# Nanobody substitutions against a cold-shock domain

A tryptophan sits on a strand of this target, a CSD (cold-shock domain) containing protein, with three phenylalanines and several charged residues sharing the site. The binder is a nanobody. All structures and binding effects here are computed estimates, and only experiments could confirm them.

Target sequence: MPSYGMVKWFDGRKGFGFIEKEDGSGDVFVHFTDLVGDGYRSLQEGDKVKFEITNSPKGEKASQVERVL

Starting nanobody: QVQLQESGGGLVQAGGSLRLSCAASGGTSSLEIMGWFRQAPGKEREFVAASFIRRGATYYADSVRGRFTISRDNAKNTVYLEMNSLKPEDTAVYYCAAAEDDDVFFLSDGAFDFWGQGTQVTVSS

Co-folded model of the target and the binder:
């Protein structure tokens, strides 16, 4: 089941940012290598996205991140 | 020149709550990230939580997510760690840490520039 959220910010130069989860459960980390697609490897504040959550020792990470309308 | 002062540690029973504070002083206008690490006896220091001060985001280790909340006083350079549903495994010295560059988020504790002296949290069963 995918998760949904809105991009809080994404630093295109450093290649990472945070997504605010739609269910109000907090922020999830996103790295540019986890964005879906061949030509679009960045996000902008306010983008609505869907993604899967994976866990790491440092916390939750978003994967398969894709903009939605 | 940045100095960090932790407070709020102590002894608490399992299931209880504590609130830690970390006040930053001395040249603090360039800080980008503040956070908390902890070290239990005989273990390596581990990440707990961080706040991205200017851009706004909070992030938690899996072991504390849902139980701990990091927050910031917008009028001060002070971060708080609200610790709820405490477990004996949370027993550790808790350290405040800060950096002027948020690239440190990807690095372990060795990349943070400034550290407090630590405050003891002991959770009894």
């Amino acid at each position: 089941m995918p998760s949904y959220g809105m991009v809080k910010w994404f630093d295109g130069r450093k290649g990472f940012g945070f997504i605010e989860k739609e269910d109000g459960s907090g922020d999830v980390f996103v790295h540019f290598t986890d964005l879906v697609g061949d030509g679009y490897r960045s996000l902008q504040e306010g983008d609505k996205v869907k993604f899967e959550i994976t866990n790491s020792p440092k916390g939750e990470k978003a994967s398969q991140v894709e903009r939605v309308l | 020149q940045v100095q960090l002062q932790e407070s709020g540690g102590g002894l608490v029973q399992a299931g209880g709550s504590l609130r830690l504070s970390c006040a930053a002083s001395g040249g603090t206008s360039s800080l980008e990230i503040m956070g908390w690490f902890r070290q239990a006896p005989g273990k390596e220091r581990e990440f707990v939580a961080a706040s991205f001060i200017r851009r706004g985001a909070t992030y938690y280790a899996d072991s504390v997510r849902g139980r701990f909340t990091i927050s910031r006083d917008n009028a001060k350079n002070t971060v708080y760690l609200e610790m709820n549903s405490l477990k004996p495994e949370d027993t550790a010295v808790y350290y405040c840490a800060a950096a002027e560059d948020d690239d440190v988020f990807f690095l372990s504790d060795g990349a943070f520039d400034f550290w407090g002296q630590g405050t003891q949290v002991t959770v009894s069963s």

Numbering runs sequentially along each chain, without an antibody scheme. All substitutions are in the nanobody. Each mutant is compared with the template, the best design so far, which changes only when a mutant improves on it.

## Serine in place of Gly56, leucine in place of Tyr59, tyrosine in place of Phe106

In CDR2, Gly56 hydrogen-bonds through its backbone to target Trp9. Tyr59 lies against target Phe18, Phe29, Lys58, Gly59 and Glu60, bonding to the backbone of the last two. In CDR3, Phe106 touches target Phe16 and Phe29. What happens when all three change?

Prediction: Binding diminishes. No reliable bound structure emerges, and the three effects cannot be separated.

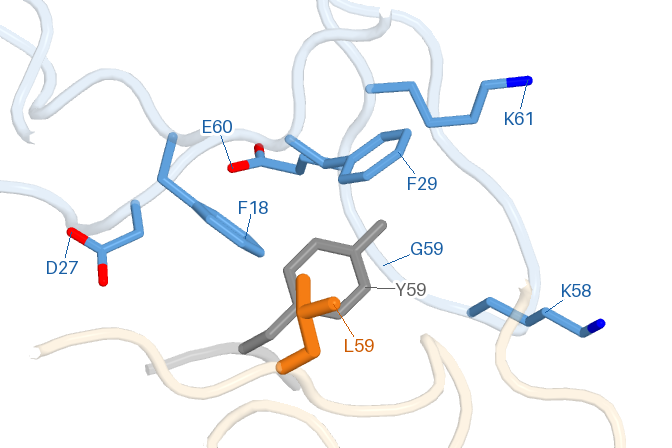
Leucine in place of Tyr59 near target Phe18 and Phe29, with the old side chain gray, the new one orange and target residues blue. The close-ups each come from a single predicted structure, whose polar contacts are dashed; the description keeps to bonds found in a majority of the models.

## Alanine in place of Phe52

Phe52, in CDR2, rests against target Trp9, Phe16 and Phe18. Can a methyl group serve here?

Prediction: Alanine is predicted to diminish binding sharply. The complex becomes uncertain, probably because one ring was covering three aromatic side chains that alanine cannot span.

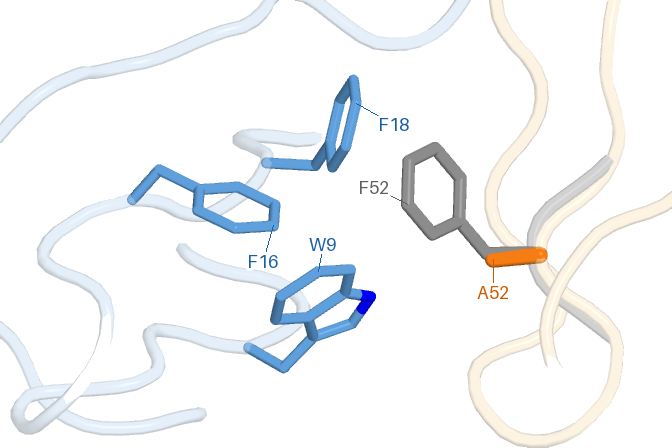
Alanine in place of Phe52, overlaid on the template's pose, with target Trp9, Phe16 and Phe18.

## Glutamate in place of both Asp102 and Val104

In CDR3, Asp102 forms a salt bridge with target Lys14, while Val104 has no lasting contact. What do two glutamates do?

Prediction: Binding is essentially unchanged, and neither substitution is kept. Glu102 trades the salt bridge for a backbone hydrogen bond to target Lys14 and approaches the like-charged target Asp11. Glu104 reaches target Phe16. Gains and losses may cancel.

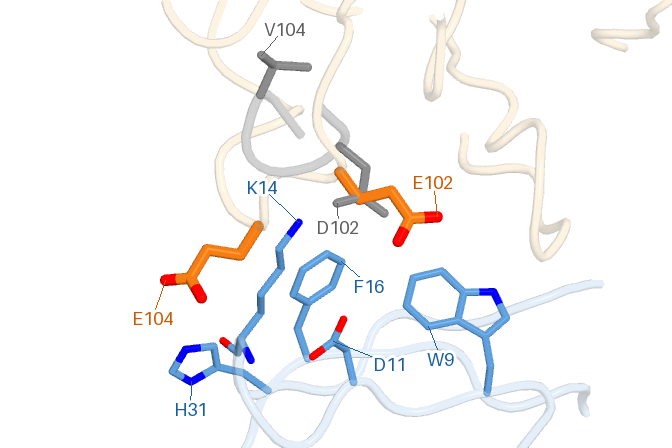
Glutamates in place of Asp102 and Val104, near target Asp11, Lys14 and Phe16.

## Serine in place of Ala57, valine in place of Leu107

Ala57, in CDR2, touches target Phe18; Leu107, in CDR3, makes no consistent contact. How does this pair fare?

Prediction: Binding falls steeply, with no dependable pose. A hydroxyl may sit poorly against the phenylalanine ring, though valine could also contribute.

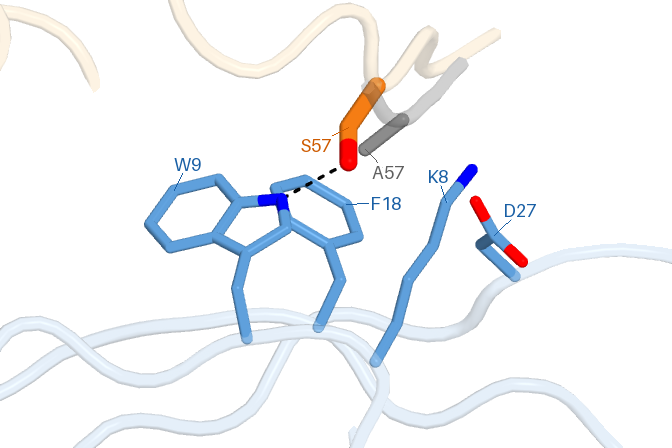
Serine in place of Ala57, near target Trp9 and Phe18.

## Alanine in place of Tyr59

Tyr59 lies between the target's phenylalanines and its Lys58 to Glu60 stretch. Does its ring matter?

Prediction: This single substitution greatly diminishes binding. The pose is unresolved, plausibly because alanine supplies neither the ring's packing surface nor a side-chain hydrogen bond.

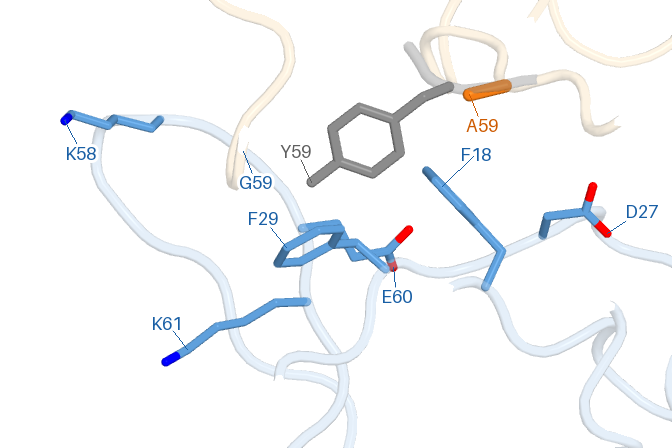
Alanine in place of Tyr59, with target Phe18, Phe29 and Glu60.

## Serine in place of Ala57, glutamate in place of Asp102

Ala57 meets target Phe18, and Asp102 pairs with target Lys14. What follows from changing them together?

Prediction: A large loss of binding is expected, without a convincing complex. Glu102 was tolerated in an earlier mutant, whereas both Ser57 mutants do badly. Suspicion therefore falls on serine, although it is never tested alone.

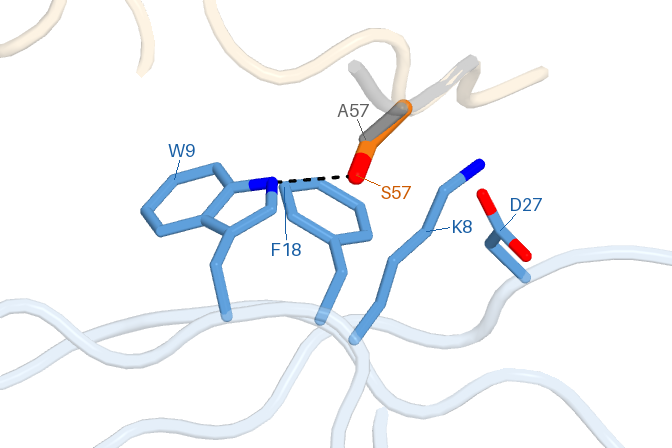
Serine in place of Ala57, beside target Phe18 and Asp27.

## Arginine in place of Asp102

Asp102 offers a negative charge to target Lys14. What does reversing that charge do?

Prediction: Arginine is predicted to diminish binding severely. No trustworthy pose remains; repulsion from the lysine is a likely cause.

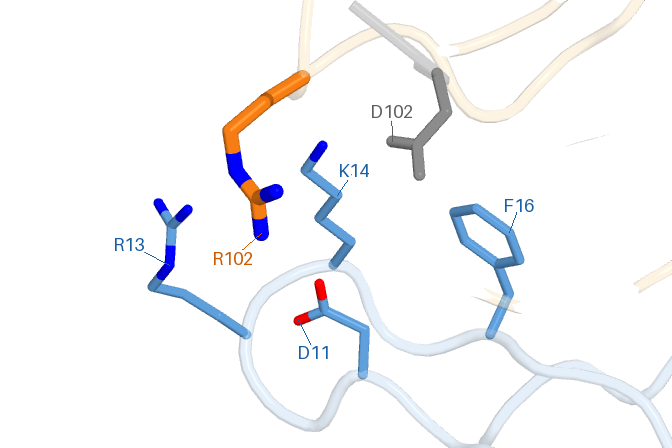
Arginine in place of Asp102, overlaid on the template's pose, near target Arg13 and Lys14.

## Aspartate in place of Gly56, glutamate in place of Asp103, arginine in place of Leu107

Gly56 bonds to target Trp9, Asp103 in CDR3 leans on target Lys14, and Leu107 has no regular partner. How are these charged side chains received?

Prediction: Binding drops heavily, and the nanobody's placement is unclear. Aspartate may strain a backbone shape that glycine adopts easily, but any of the three could be responsible.

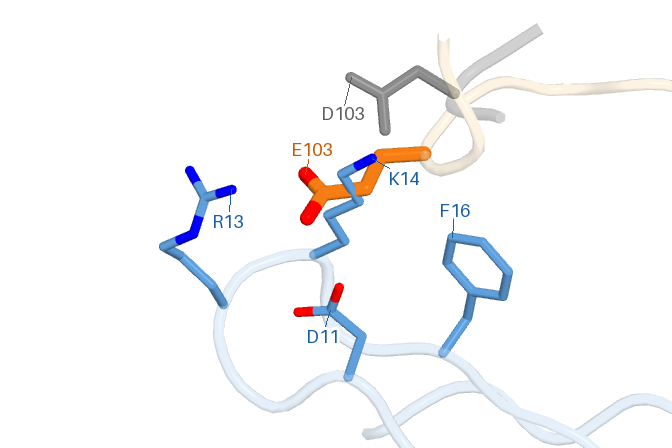
Glutamate in place of Asp103, overlaid on the template's pose, near target Arg13 and Lys14.

## Histidine in place of Arg55

Arg55, in CDR2, lies against target Trp9 and forms a salt bridge with target Asp11, but also sits near the positive target Lys14. Is histidine a better fit?

Prediction: The mutant binds less well, with no settled pose. Shorter and mostly neutral, histidine probably gives up the salt bridge, outweighing any relief from repulsion.

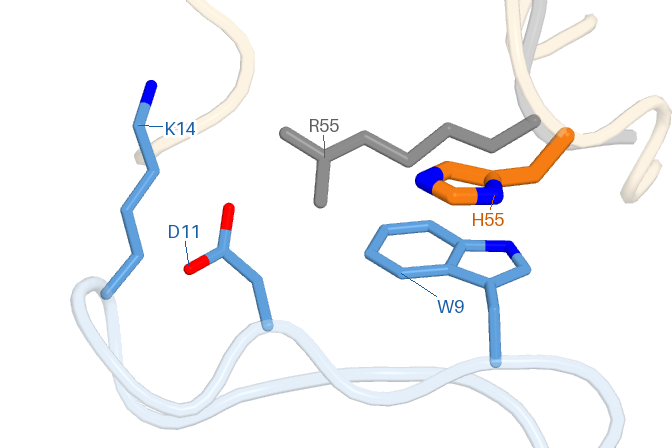
Histidine in place of Arg55, with target Trp9, Asp11 and Lys14.

## Phenylalanine in place of Tyr59, alanine in place of Ser108

Tyr59 both packs and hydrogen-bonds, while Ser108 in CDR3 only grazes target Lys58. What is the effect of removing both hydroxyls?

Prediction: Binding is strongly diminished, and the pose is uncertain. Phenylalanine keeps the ring but cannot bond to the target backbone, suggesting that packing alone is insufficient. Ala108 may share the blame.

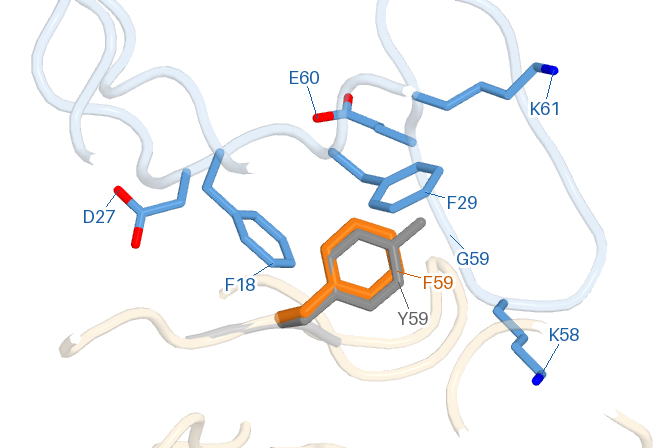
Phenylalanine in place of Tyr59, with target Phe18, Gly59 and Glu60.

## Aspartate in place of both Tyr59 and Ser108

Tyr59 contacts target Phe18 and Glu60, among others, and Ser108 brushes target Lys58. Do acids suit these positions?

Prediction: The pair is predicted to diminish binding substantially. No credible complex forms. Asp59 would bring negative charge beside aromatic rings and a glutamate, a plausible though unisolated cause.

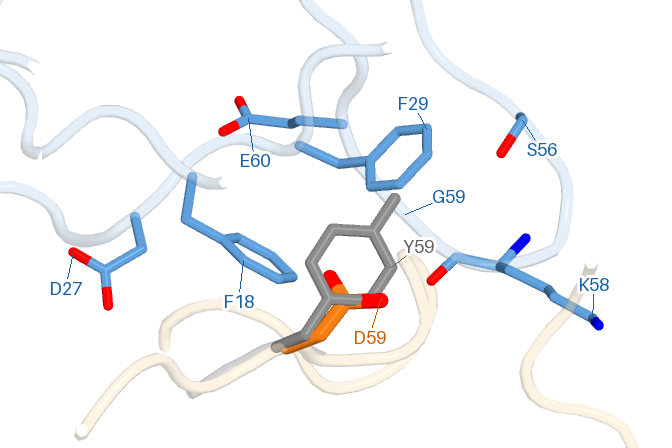
Aspartate in place of Tyr59, overlaid on the template's pose, near target Phe18 and Glu60.

## Glycine in place of Phe52, tyrosine in place of both Gly56 and Phe106

Phe52 and Phe106 cover the target's aromatic patch, and Gly56 bonds to its Trp9. Can the rings be redistributed?

Prediction: Binding is much weaker, with no well-defined pose. Losing the Phe52 ring could suffice, as the alanine mutant suggests, so the tyrosines cannot be judged.

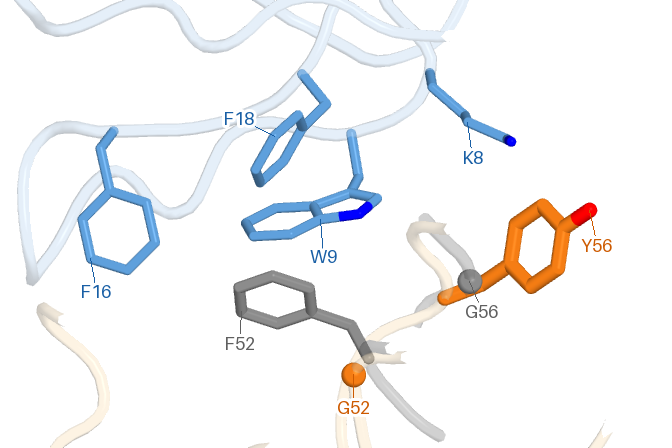
Tyrosine in place of Gly56 and glycine in place of Phe52, near target Trp9, Phe16 and Phe18.

## Alanine in place of Arg55, valine in place of Tyr59, glutamine in place of Leu107

Arg55 pairs with target Asp11, Tyr59 bonds to the target backbone, and Leu107 lacks a stable contact. What does this combination do?

Prediction: A major decline in binding is computed, leaving the pose in doubt. Alanine and valine can make neither polar interaction, so the losses may compound.

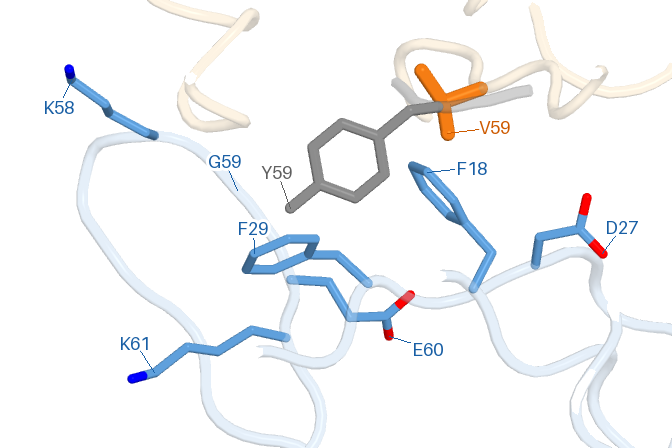
Valine in place of Tyr59, with target Phe18, Phe29 and Glu60.

## Threonine in place of Phe105, glutamate in place of Ser108, asparagine in place of Asp113

All three lie in CDR3. Phe105 and Ser108 skim target Lys58, and Asp113 has no persistent contact. How does binding respond?

Prediction: This mutant is predicted to boost binding and becomes the template. Glu108 forms a salt bridge with target Lys58, while Thr105 and Asn113 make no steady contacts. Nanobody Leu107 takes over from Tyr59 against that lysine, and Phe106 reaches target Phe18. The new charge pair is the likeliest explanation, though it is not tested separately.

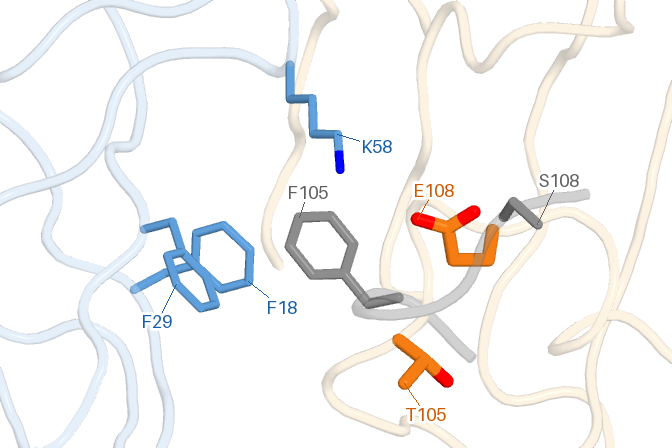
Threonine in place of Phe105 and glutamate in place of Ser108, near target Lys58.

## Aspartate in place of Tyr59

In the new template, Tyr59 touches target Phe18, Phe29, Gly59 and Glu60, bonding to the last one's backbone. How does aspartate fare by itself?

Prediction: Binding diminishes drastically, and no clear pose survives. Here aspartate alone is responsible, probably by removing the ring and adding charge near target Glu60.

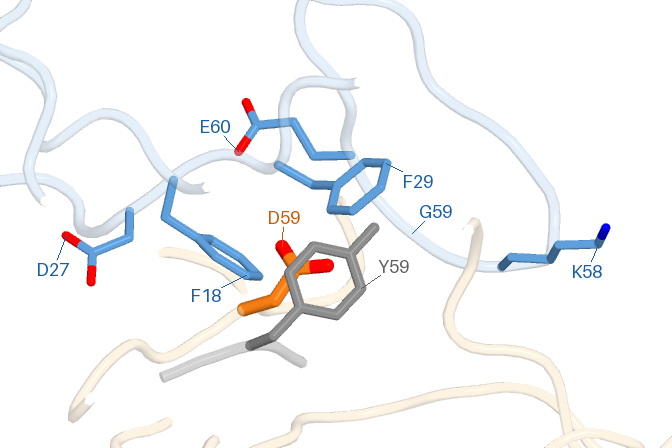
Aspartate in place of Tyr59, with target Phe18, Phe29 and Glu60.

## Glutamate in place of Asp102, valine in place of Leu107

Asp102 holds target Lys14 by a salt bridge and a backbone hydrogen bond; Leu107 rests on target Lys58. What do two conservative substitutions bring?

Prediction: Together they boost binding, and both enter the template. Glu102 keeps the hydrogen bond but loses the salt bridge and nears target Asp11. Val107 still touches target Lys58, which Tyr59 also reaches again. These contacts do not clearly explain the gain.

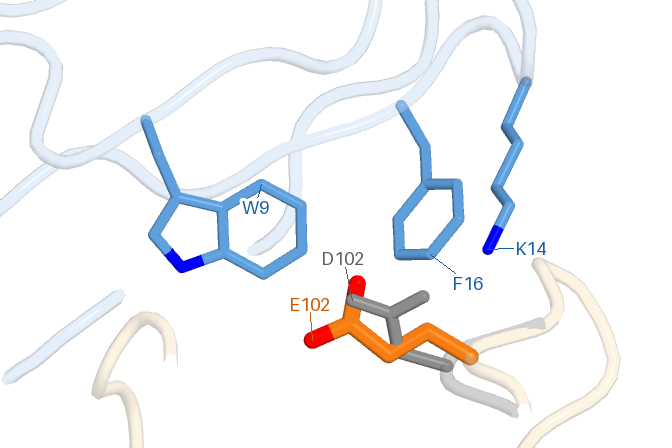
Glutamate in place of Asp102, near target Trp9, Lys14 and Phe16.

## Leucine in place of both Glu102 and Val104, alanine in place of Val107

Glu102 bonds to target Lys14, Val104 now touches target Phe16 and Phe29, and Val107 meets target Lys58. Does an all-nonpolar set help?

Prediction: Binding diminishes, so the template stands. Leu102 retains the backbone bond and packs against target Asp11, Lys14 and Phe16. Leu104 adds target His31, and Ala107 keeps its lysine contact. The extra contacts bring no net benefit, perhaps because leucine covers charged groups without balancing them.

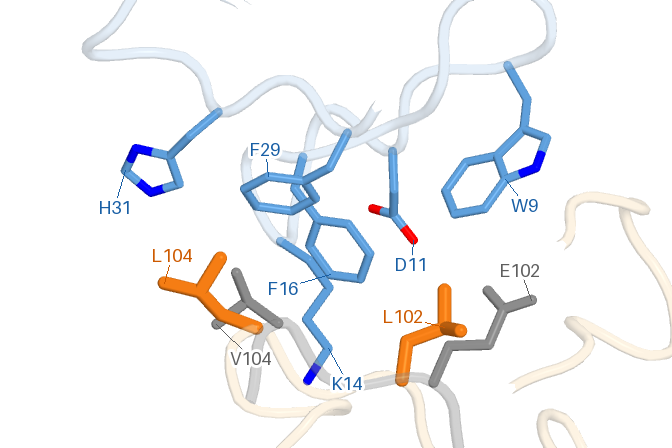
Leucines in place of Glu102 and Val104, with target Lys14, Phe16, Phe29 and His31.

## Serine in place of Gly56, alanine in place of Val107

Gly56 bonds to target Trp9, and Val107 lies against target Lys58. What comes of these small side chains?

Prediction: Binding suffers greatly, and the complex is poorly defined. The previous mutant kept its pose with Ala107, which points tentatively to Ser56 disturbing the backbone beside the tryptophan.

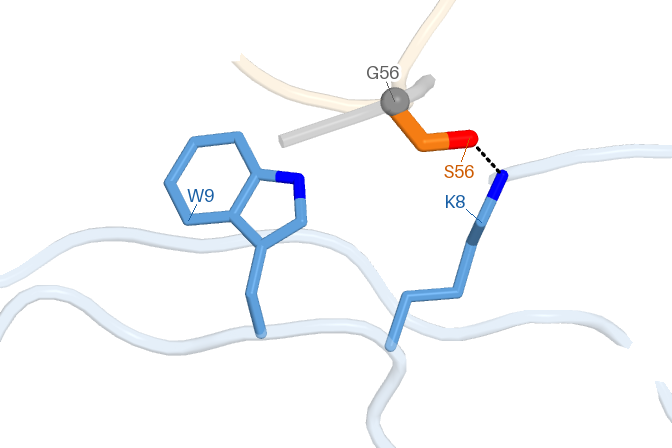
Serine in place of Gly56, near target Lys8 and Trp9.

## Histidine in place of Tyr59

Tyr59 touches target Phe18, Phe29, Lys58, Gly59 and Glu60, bonding to the last one's backbone. What does a smaller, polar ring do?

Prediction: Histidine is predicted to boost binding greatly and is kept. It packs against just target Phe18 and Gly59 and bonds to the backbone of target Lys58. Like tyrosine, it combines a flat ring with a hydrogen-bonding group, and its shorter reach may let the target loop fit more closely.

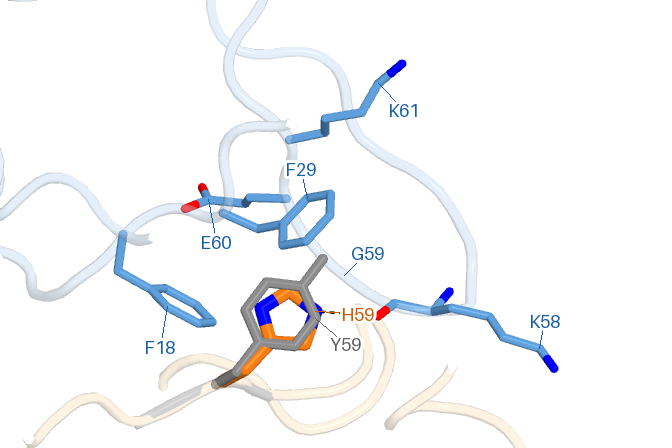
Histidine in place of Tyr59, with target Phe18, Lys58 and Gly59.

## What the predictions favor

The best design carries His59, Glu102, Thr105, Val107, Glu108 and Asn113. It is predicted to bind far better than the starting nanobody, with a confidently modelled interface.

Final nanobody: QVQLQESGGGLVQAGGSLRLSCAASGGTSSLEIMGWFRQAPGKEREFVAASFIRRGATHYADSVRGRFTISRDNAKNTVYLEMNSLKPEDTAVYYCAAAEDEDVTFVEDGAFNFWGQGTQVTVSS

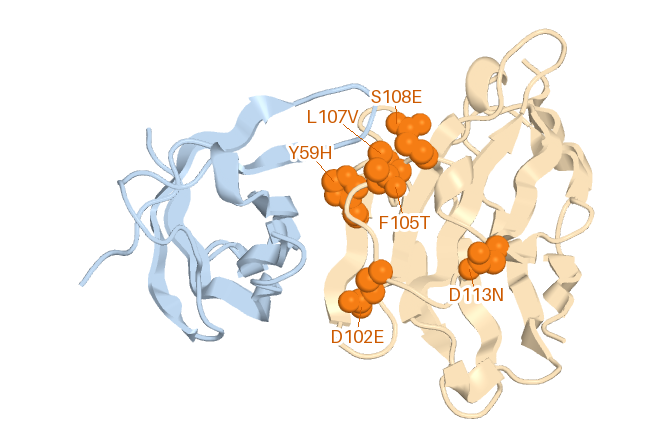
The complete complex, with the target pale blue, the nanobody pale orange and side chains that differ from the start as orange spheres.

The predictions favor nonpolar cover for the target's Trp9, Phe16, Phe18 and Phe29. Nanobody Phe52 supplies a key ring, supported by Ala57, Val104 and Phe106. Nanobody position 59 appears to need a ring that can also hydrogen-bond to the target backbone, with histidine preferred over tyrosine. Gly56 and Thr58 of the nanobody add backbone-mediated bonds to target Trp9 and Asp27.

Around this core, complementary charges are favored: nanobody Arg55 with target Asp11, Asp101 with target Lys14, Glu108 with target Lys58, and framework Arg65 with target Glu60. Nanobody Val107 also packs against target Lys58.

In the nanobody, the predictions argue against removing the ring at 52, replacing Arg55, putting arginine at 102, or using alanine or aspartate at 59. Replacing Gly56 and putting serine at 57 also look unfavorable, although that evidence comes only from combined substitutions.